Client: A tryptophan sits in a loop at the binding site on my target, a protein tyrosine phosphatase from Pseudomonadota. I have a helical minibinder for it.

The target sequence is MLERILIVCIGNICRSPSAQALMSEALSHDKRTVRIDSAGLAARVGLPMEPTARAVLLEHRHRPPTHRACQLERSMLQQADLVLVMERQHLDSIYRIAPEARGKTFLLGKWQDEAEIQDPFRRDRTAFEQAYRQIRTAVEAWTVRLSH

The starting binder is MSESEKKFDSLLLKFLLKNGLLDKISSEEEFDNLAEKFRKKKSDSISPEDIISEIAKYLGISESELKEIIENNKDRKESQKIFEELIKQLKKL

How do they meet?

Consultant: Every structure and binding effect we discuss is a prediction, not a measurement. The binder's first helix lies along target Leu2, Leu82, Phe106 and Leu146, the following loop reaches target Lys110, and the second helix faces that tryptophan, Trp111, and target Arg145.

Client: How would binding shift with L13M+S27W?

Consultant: It would likely weaken. Binder Leu13, in the first helix, packs against target Trp111, Arg145 and Leu146, and methionine loses Leu146. The new loop tryptophan reaches target Asp113, while binder Leu17 slips off target Lys104. Leucine's branched shape may fit better, though either mutation could be responsible.

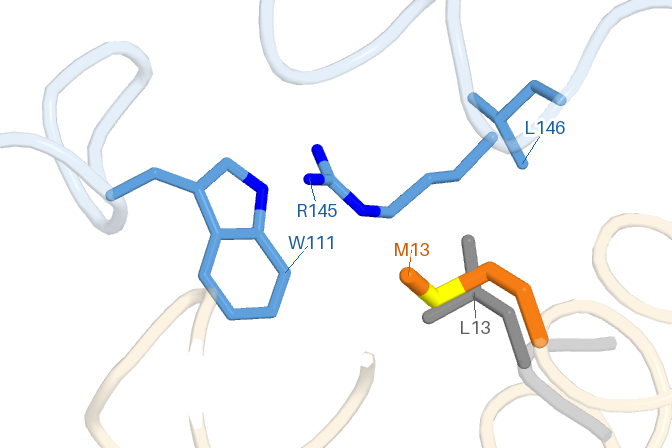
L13M beside target Trp111, Arg145 and Leu146, with the old side chain gray, the new one orange and target residues blue. Throughout, dashed lines are the polar contacts of just the one model drawn; a bond that most other predictions lack is treated as absent in the text.

Client: Tell me if L13E+L17Q compromises binding.

Consultant: Yes, severely: the prediction no longer places the binder reliably. Binder Leu17, a turn along from Leu13, normally rests on target Leu2, Leu82, Lys104 and Phe106. Both leucines cover largely nonpolar surface, where polar replacements would probably shed water without finding compensating partners.

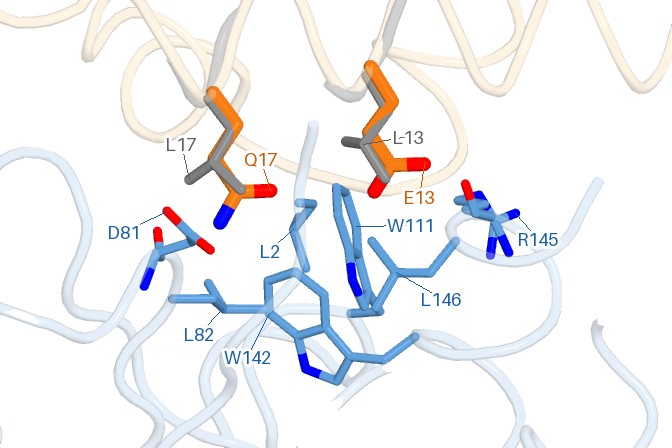
L13E+L17Q laid onto the earlier pose, near target Leu2, Leu82, Trp111 and Arg145.

Client: Judge the E36K+I87V variant: does binding drop?

Consultant: No, it is expected to hold steady. These binder positions, in the second and fifth helices, make no lasting target contact before or after, which may be why even a charge reversal passes.

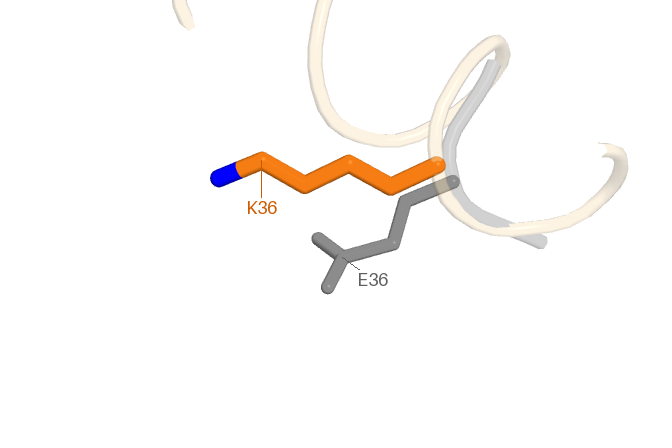
E36K, with no target residue close enough to draw.

Client: What would E3S+L13D do?

Consultant: Binding would probably weaken sharply, and no dependable pose emerges. Binder Glu3 only grazes target His148, so Leu13 is the likelier cause. Aspartate is short and charged, a poor substitute against target Trp111 and Leu146, even with Arg145 nearby.

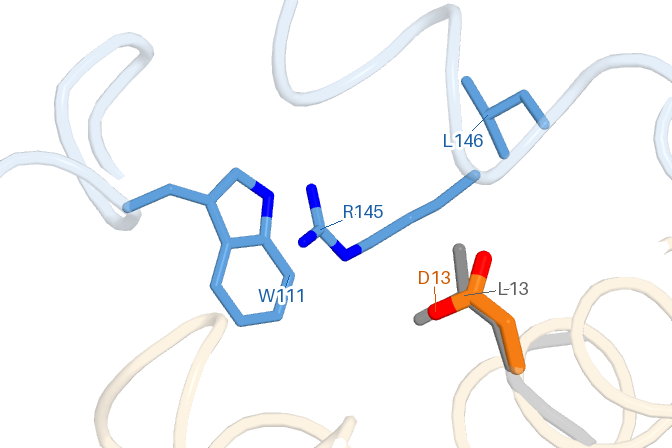
L13D laid onto the earlier pose, near target Trp111, Arg145 and Leu146.

Client: Does L17D+E78D compromise binding?

Consultant: Yes, predicted binding falls steeply, leaving the binder's placement uncertain. Binder Glu78, in the fifth helix, originally touches target Met1 and hydrogen-bonds to its backbone. Shortening it may matter, but I suspect the charge replacing binder Leu17, amid hydrophobic side chains and near the target's acidic Asp81.

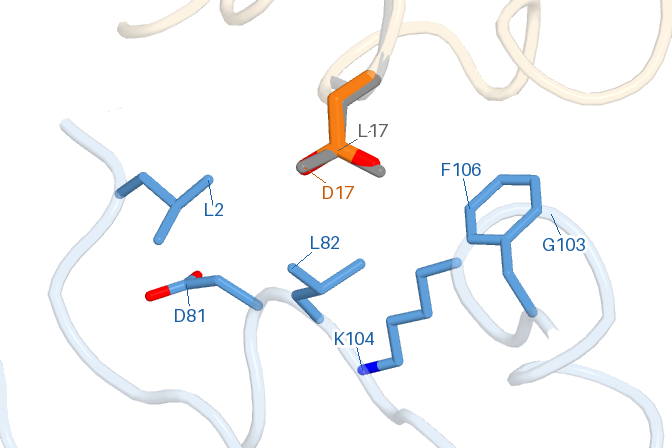
L17D laid onto the earlier pose, near target Leu2, Asp81, Leu82 and Phe106.

Client: Does binding drop with I25T+E78R?

Consultant: Yes, it is predicted to drop. Binder Arg78 keeps the hydrogen bond to target Met1 and adds a salt bridge to target Asp81. But binder positions 22 and 25 lose their backbone hydrogen bonds to target Lys110, and binder Leu17 leaves target Leu82 and Lys104. New bonds from binder Asp23 and Lys24 apparently cannot make up for the unsettled loop.

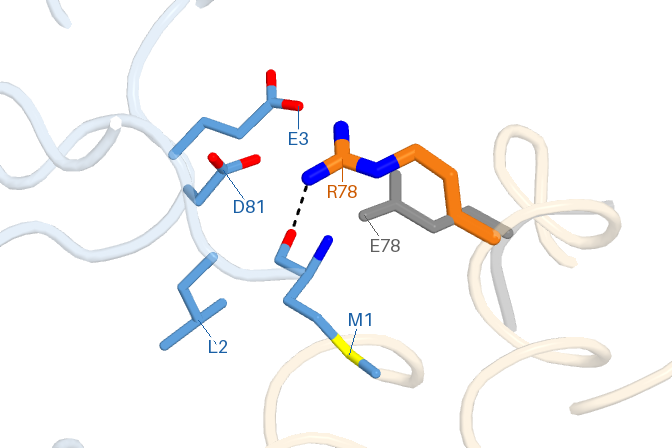
E78R near target Met1, Leu2, Glu3 and Asp81.

Client: How would binding respond to L13Q+L17Q?

Consultant: It would likely weaken greatly, with no trustworthy pose. Glutamine is neutral, so charge alone cannot explain the trouble at these binder positions. The patch running from target Leu82 to Trp111 seems to need hydrophobic cover, though this pair cannot tell us which leucine matters more.

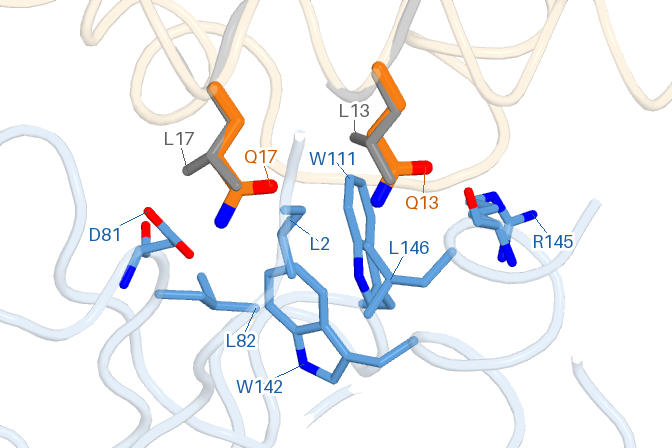
L13Q+L17Q laid onto the earlier pose, near target Leu2, Leu82, Trp111 and Leu146.

Client: Tell me whether E28Y+F31W harms binding.

Consultant: Yes, the predicted loss is large. Binder Glu28 and Phe31, in the second helix, both lie against target Trp111 and Arg145, and Glu28 forms a salt bridge with the arginine. The larger rings still touch Arg145, but the bridge and their contact with Trp111 disappear. They may be too bulky to settle beside it.

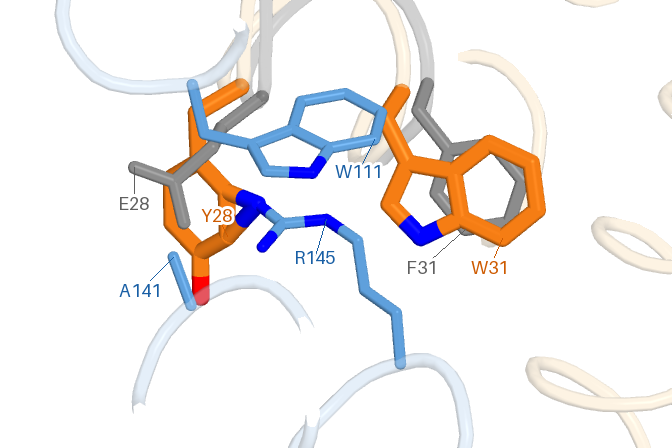
E28Y+F31W near target Trp111, Ala141 and Arg145.

Client: Judge K14N+G20T: does binding fall?

Consultant: No, it should stay about level. Binder Lys14, in the first helix, touches target Leu2 and hydrogen-bonds to His148, but sits near the like-charged target Arg32. Asparagine instead meets target Met1 and bonds to Leu2's backbone. Binder Thr20 settles against target Gly103, while binder Ser10 loses its bond to target Ser147. Gains and losses plausibly cancel.

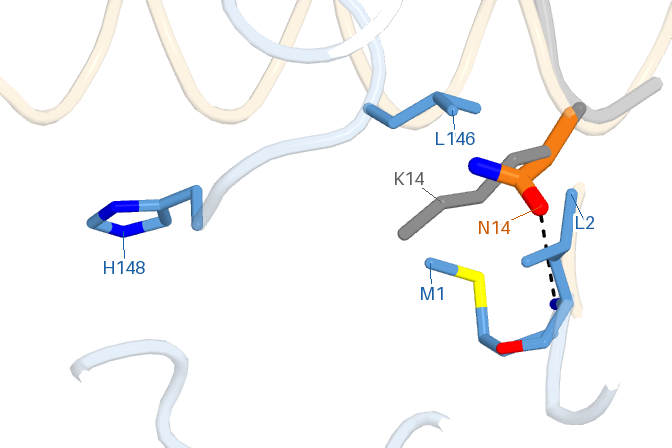
K14N near target Met1, Leu2, Leu146 and His148.

Client: What if the binder took on L13M+K14E+L22P?

Consultant: Binding would probably weaken a great deal, although binder Glu14 gains a salt bridge to target Arg32. Binder Leu22, in the loop, normally nestles among target Phe106, Lys110, Trp111 and Trp142. Proline keeps only Phe106 and the backbone bond to Lys110, and binder Met13 again misses target Leu146. The lost packing likely outweighs the charge pair.

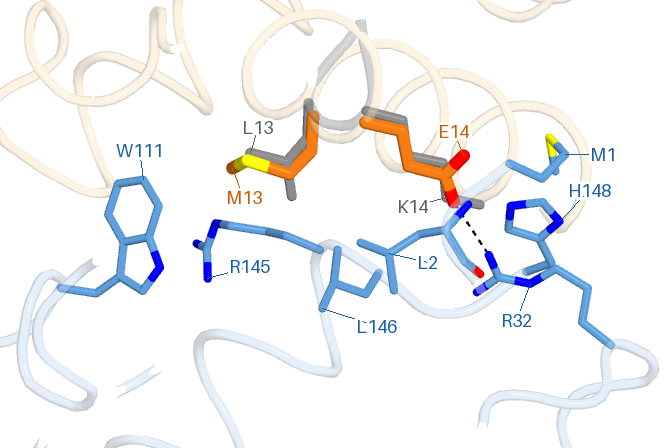
L13M and K14E near target Leu2, Arg32, Trp111 and Leu146.

Client: Is binding compromised by D23G+E28A+E78A?

Consultant: No, it is predicted to strengthen, making this the best design so far. Binder Ala28 stays against target Trp111 but gives up the salt bridge to Arg145. Binder Ala78 lets go of target Met1, and Gly23, like the aspartate before it, only brushes target Phe106 and Lys110. So the glutamates' polar contacts are dispensable here, but the contacts don't explain the gain. All three mutations carry forward.

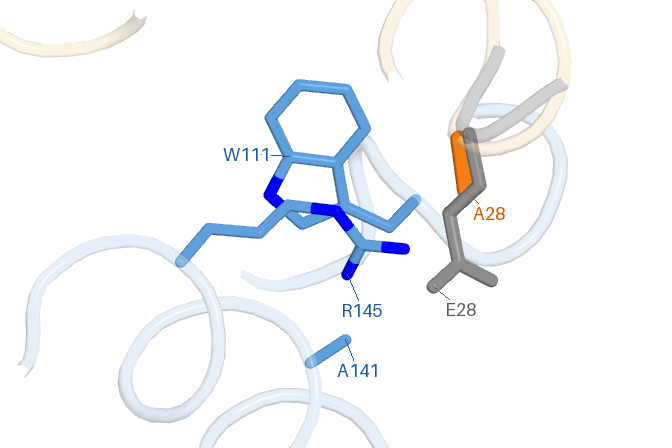
E28A near target Trp111, Ala141 and Arg145.

Client: On that new base, does K14V+F38L lower binding?

Consultant: No, predicted binding climbs, and both mutations join the best design so far. Binder Lys14 was touching target Leu2 and bonding to Leu146's backbone; valine lies against target Met1 and Leu2. Binder Leu11 now reaches Met1 too, and binder Ser10 leans on Leu146, although binder Leu13 loses target Trp111. Binder position 38 stays clear of the target. Better nonpolar packing around valine is plausible, but an internal effect of Leu38 cannot be excluded.

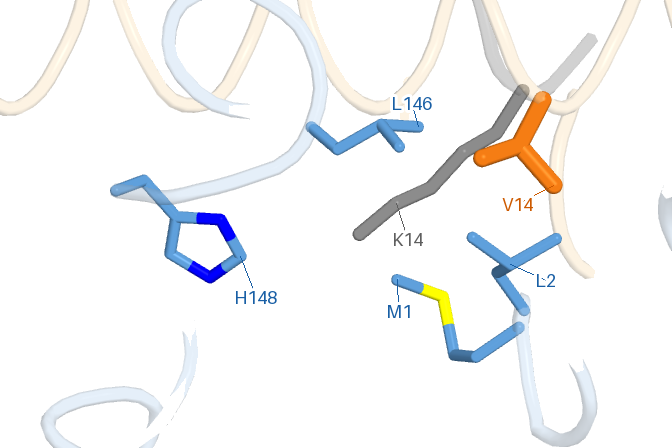
K14V near target Met1, Leu2, Leu146 and His148.

Client: How would binding shift from there with L17R+A28D?

Consultant: It would likely fall sharply, with no convincing bound arrangement. In the best design so far, binder Leu17 rests on target Leu82 and Lys104, and binder Ala28 on target Trp111. Both nonpolar contacts would have to accommodate a charge, and arginine might also be repelled by Lys104.

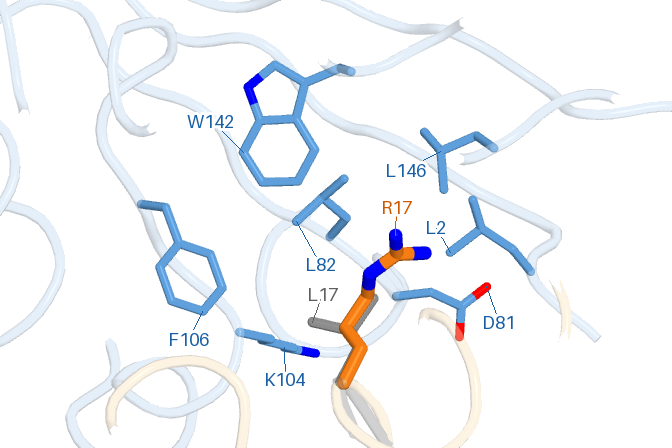
L17R laid onto the earlier pose, near target Leu82, Lys104 and Phe106.

Client: Tell me if D9L+L13K compromises binding.

Consultant: Yes, heavily, according to a prediction that cannot settle on a pose. Binder Asp9 only skims target Arg145, whereas binder Leu13 packs against Arg145 and Leu146. Lysine would bring positive charge beside the arginine just as a nearby acid is removed. Given the acidic and neutral replacements, though, losing leucine's hydrophobic fit may be the common cause.

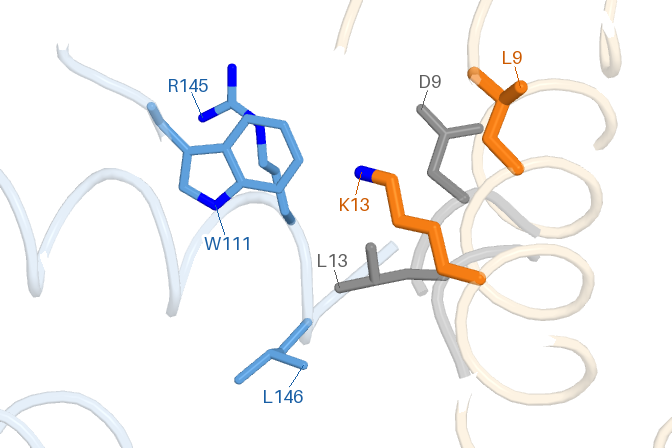
D9L+L13K near target Trp111, Arg145 and Leu146.

Client: Judge L17S+I25P+F31Y: does binding drop?

Consultant: Yes, it is predicted to drop steeply, and the binder shifts position. Binder Ser17 abandons target Leu82 and Lys104, merely grazing Met1 and Leu2. Binder Pro25 loses the backbone bond to target Lys110, and binder Tyr31 moves from target Trp111 and Arg145 to Phe106. Several anchors go together, so no single mutation can be blamed.

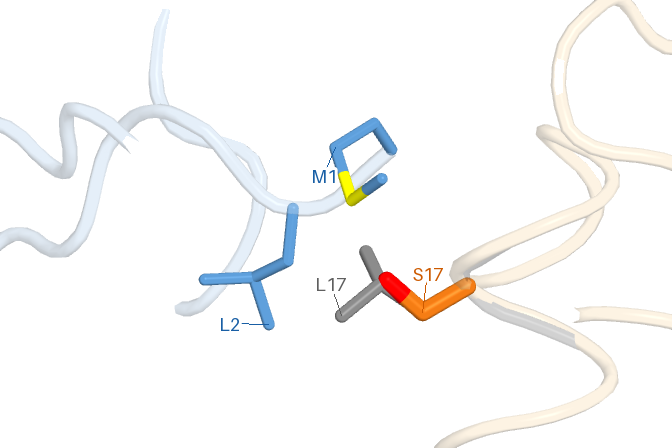
L17S near target Met1 and Leu2, with the old binder laid onto the new pose.

Client: Which design comes out best overall?

Consultant: The one carrying K14V+D23G+E28A+F38L+E78A, which has a confidently modelled interface and is predicted to bind better than the start.

Its sequence is MSESEKKFDSLLLVFLLKNGLLGKISSAEEFDNLAEKLRKKKSDSISPEDIISEIAKYLGISESELKEIIENNKDRKASQKIFEELIKQLKKL

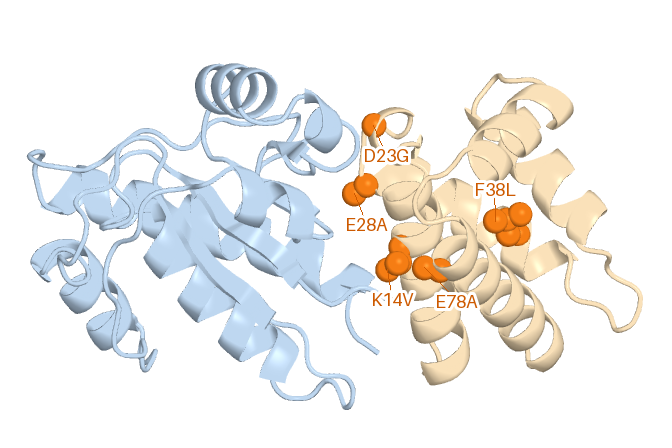
The final complex, with the target pale blue, the binder pale orange and side chains that differ from the start as orange spheres.

Client: So what does this target want from a binder?

Consultant: The predictions favor a hydrophobic core: binder Leu13 against target Arg145 and Leu146, Leu17 against target Leu82 and Lys104, and Leu22 against target Phe106, Lys110 and Trp142. Binder Val14 and Leu11 extend it to the target's N-terminus. Beside target Trp111, they favor small Ala28 together with Phe31.

The best design also keeps backbone hydrogen bonds from binder positions 22 and 25 to target Lys110, and salt bridges from binder Lys18 to target Asp81 and from binder Asp32 to target Arg145, though those bridges are never tested directly.

The predictions argue against polar or charged side chains at binder positions 13 and 17, larger rings at 28 and 31, prolines at 22 and 25, and trading packing for a new salt bridge. Since every trial combines mutations, each single-position preference remains an inference.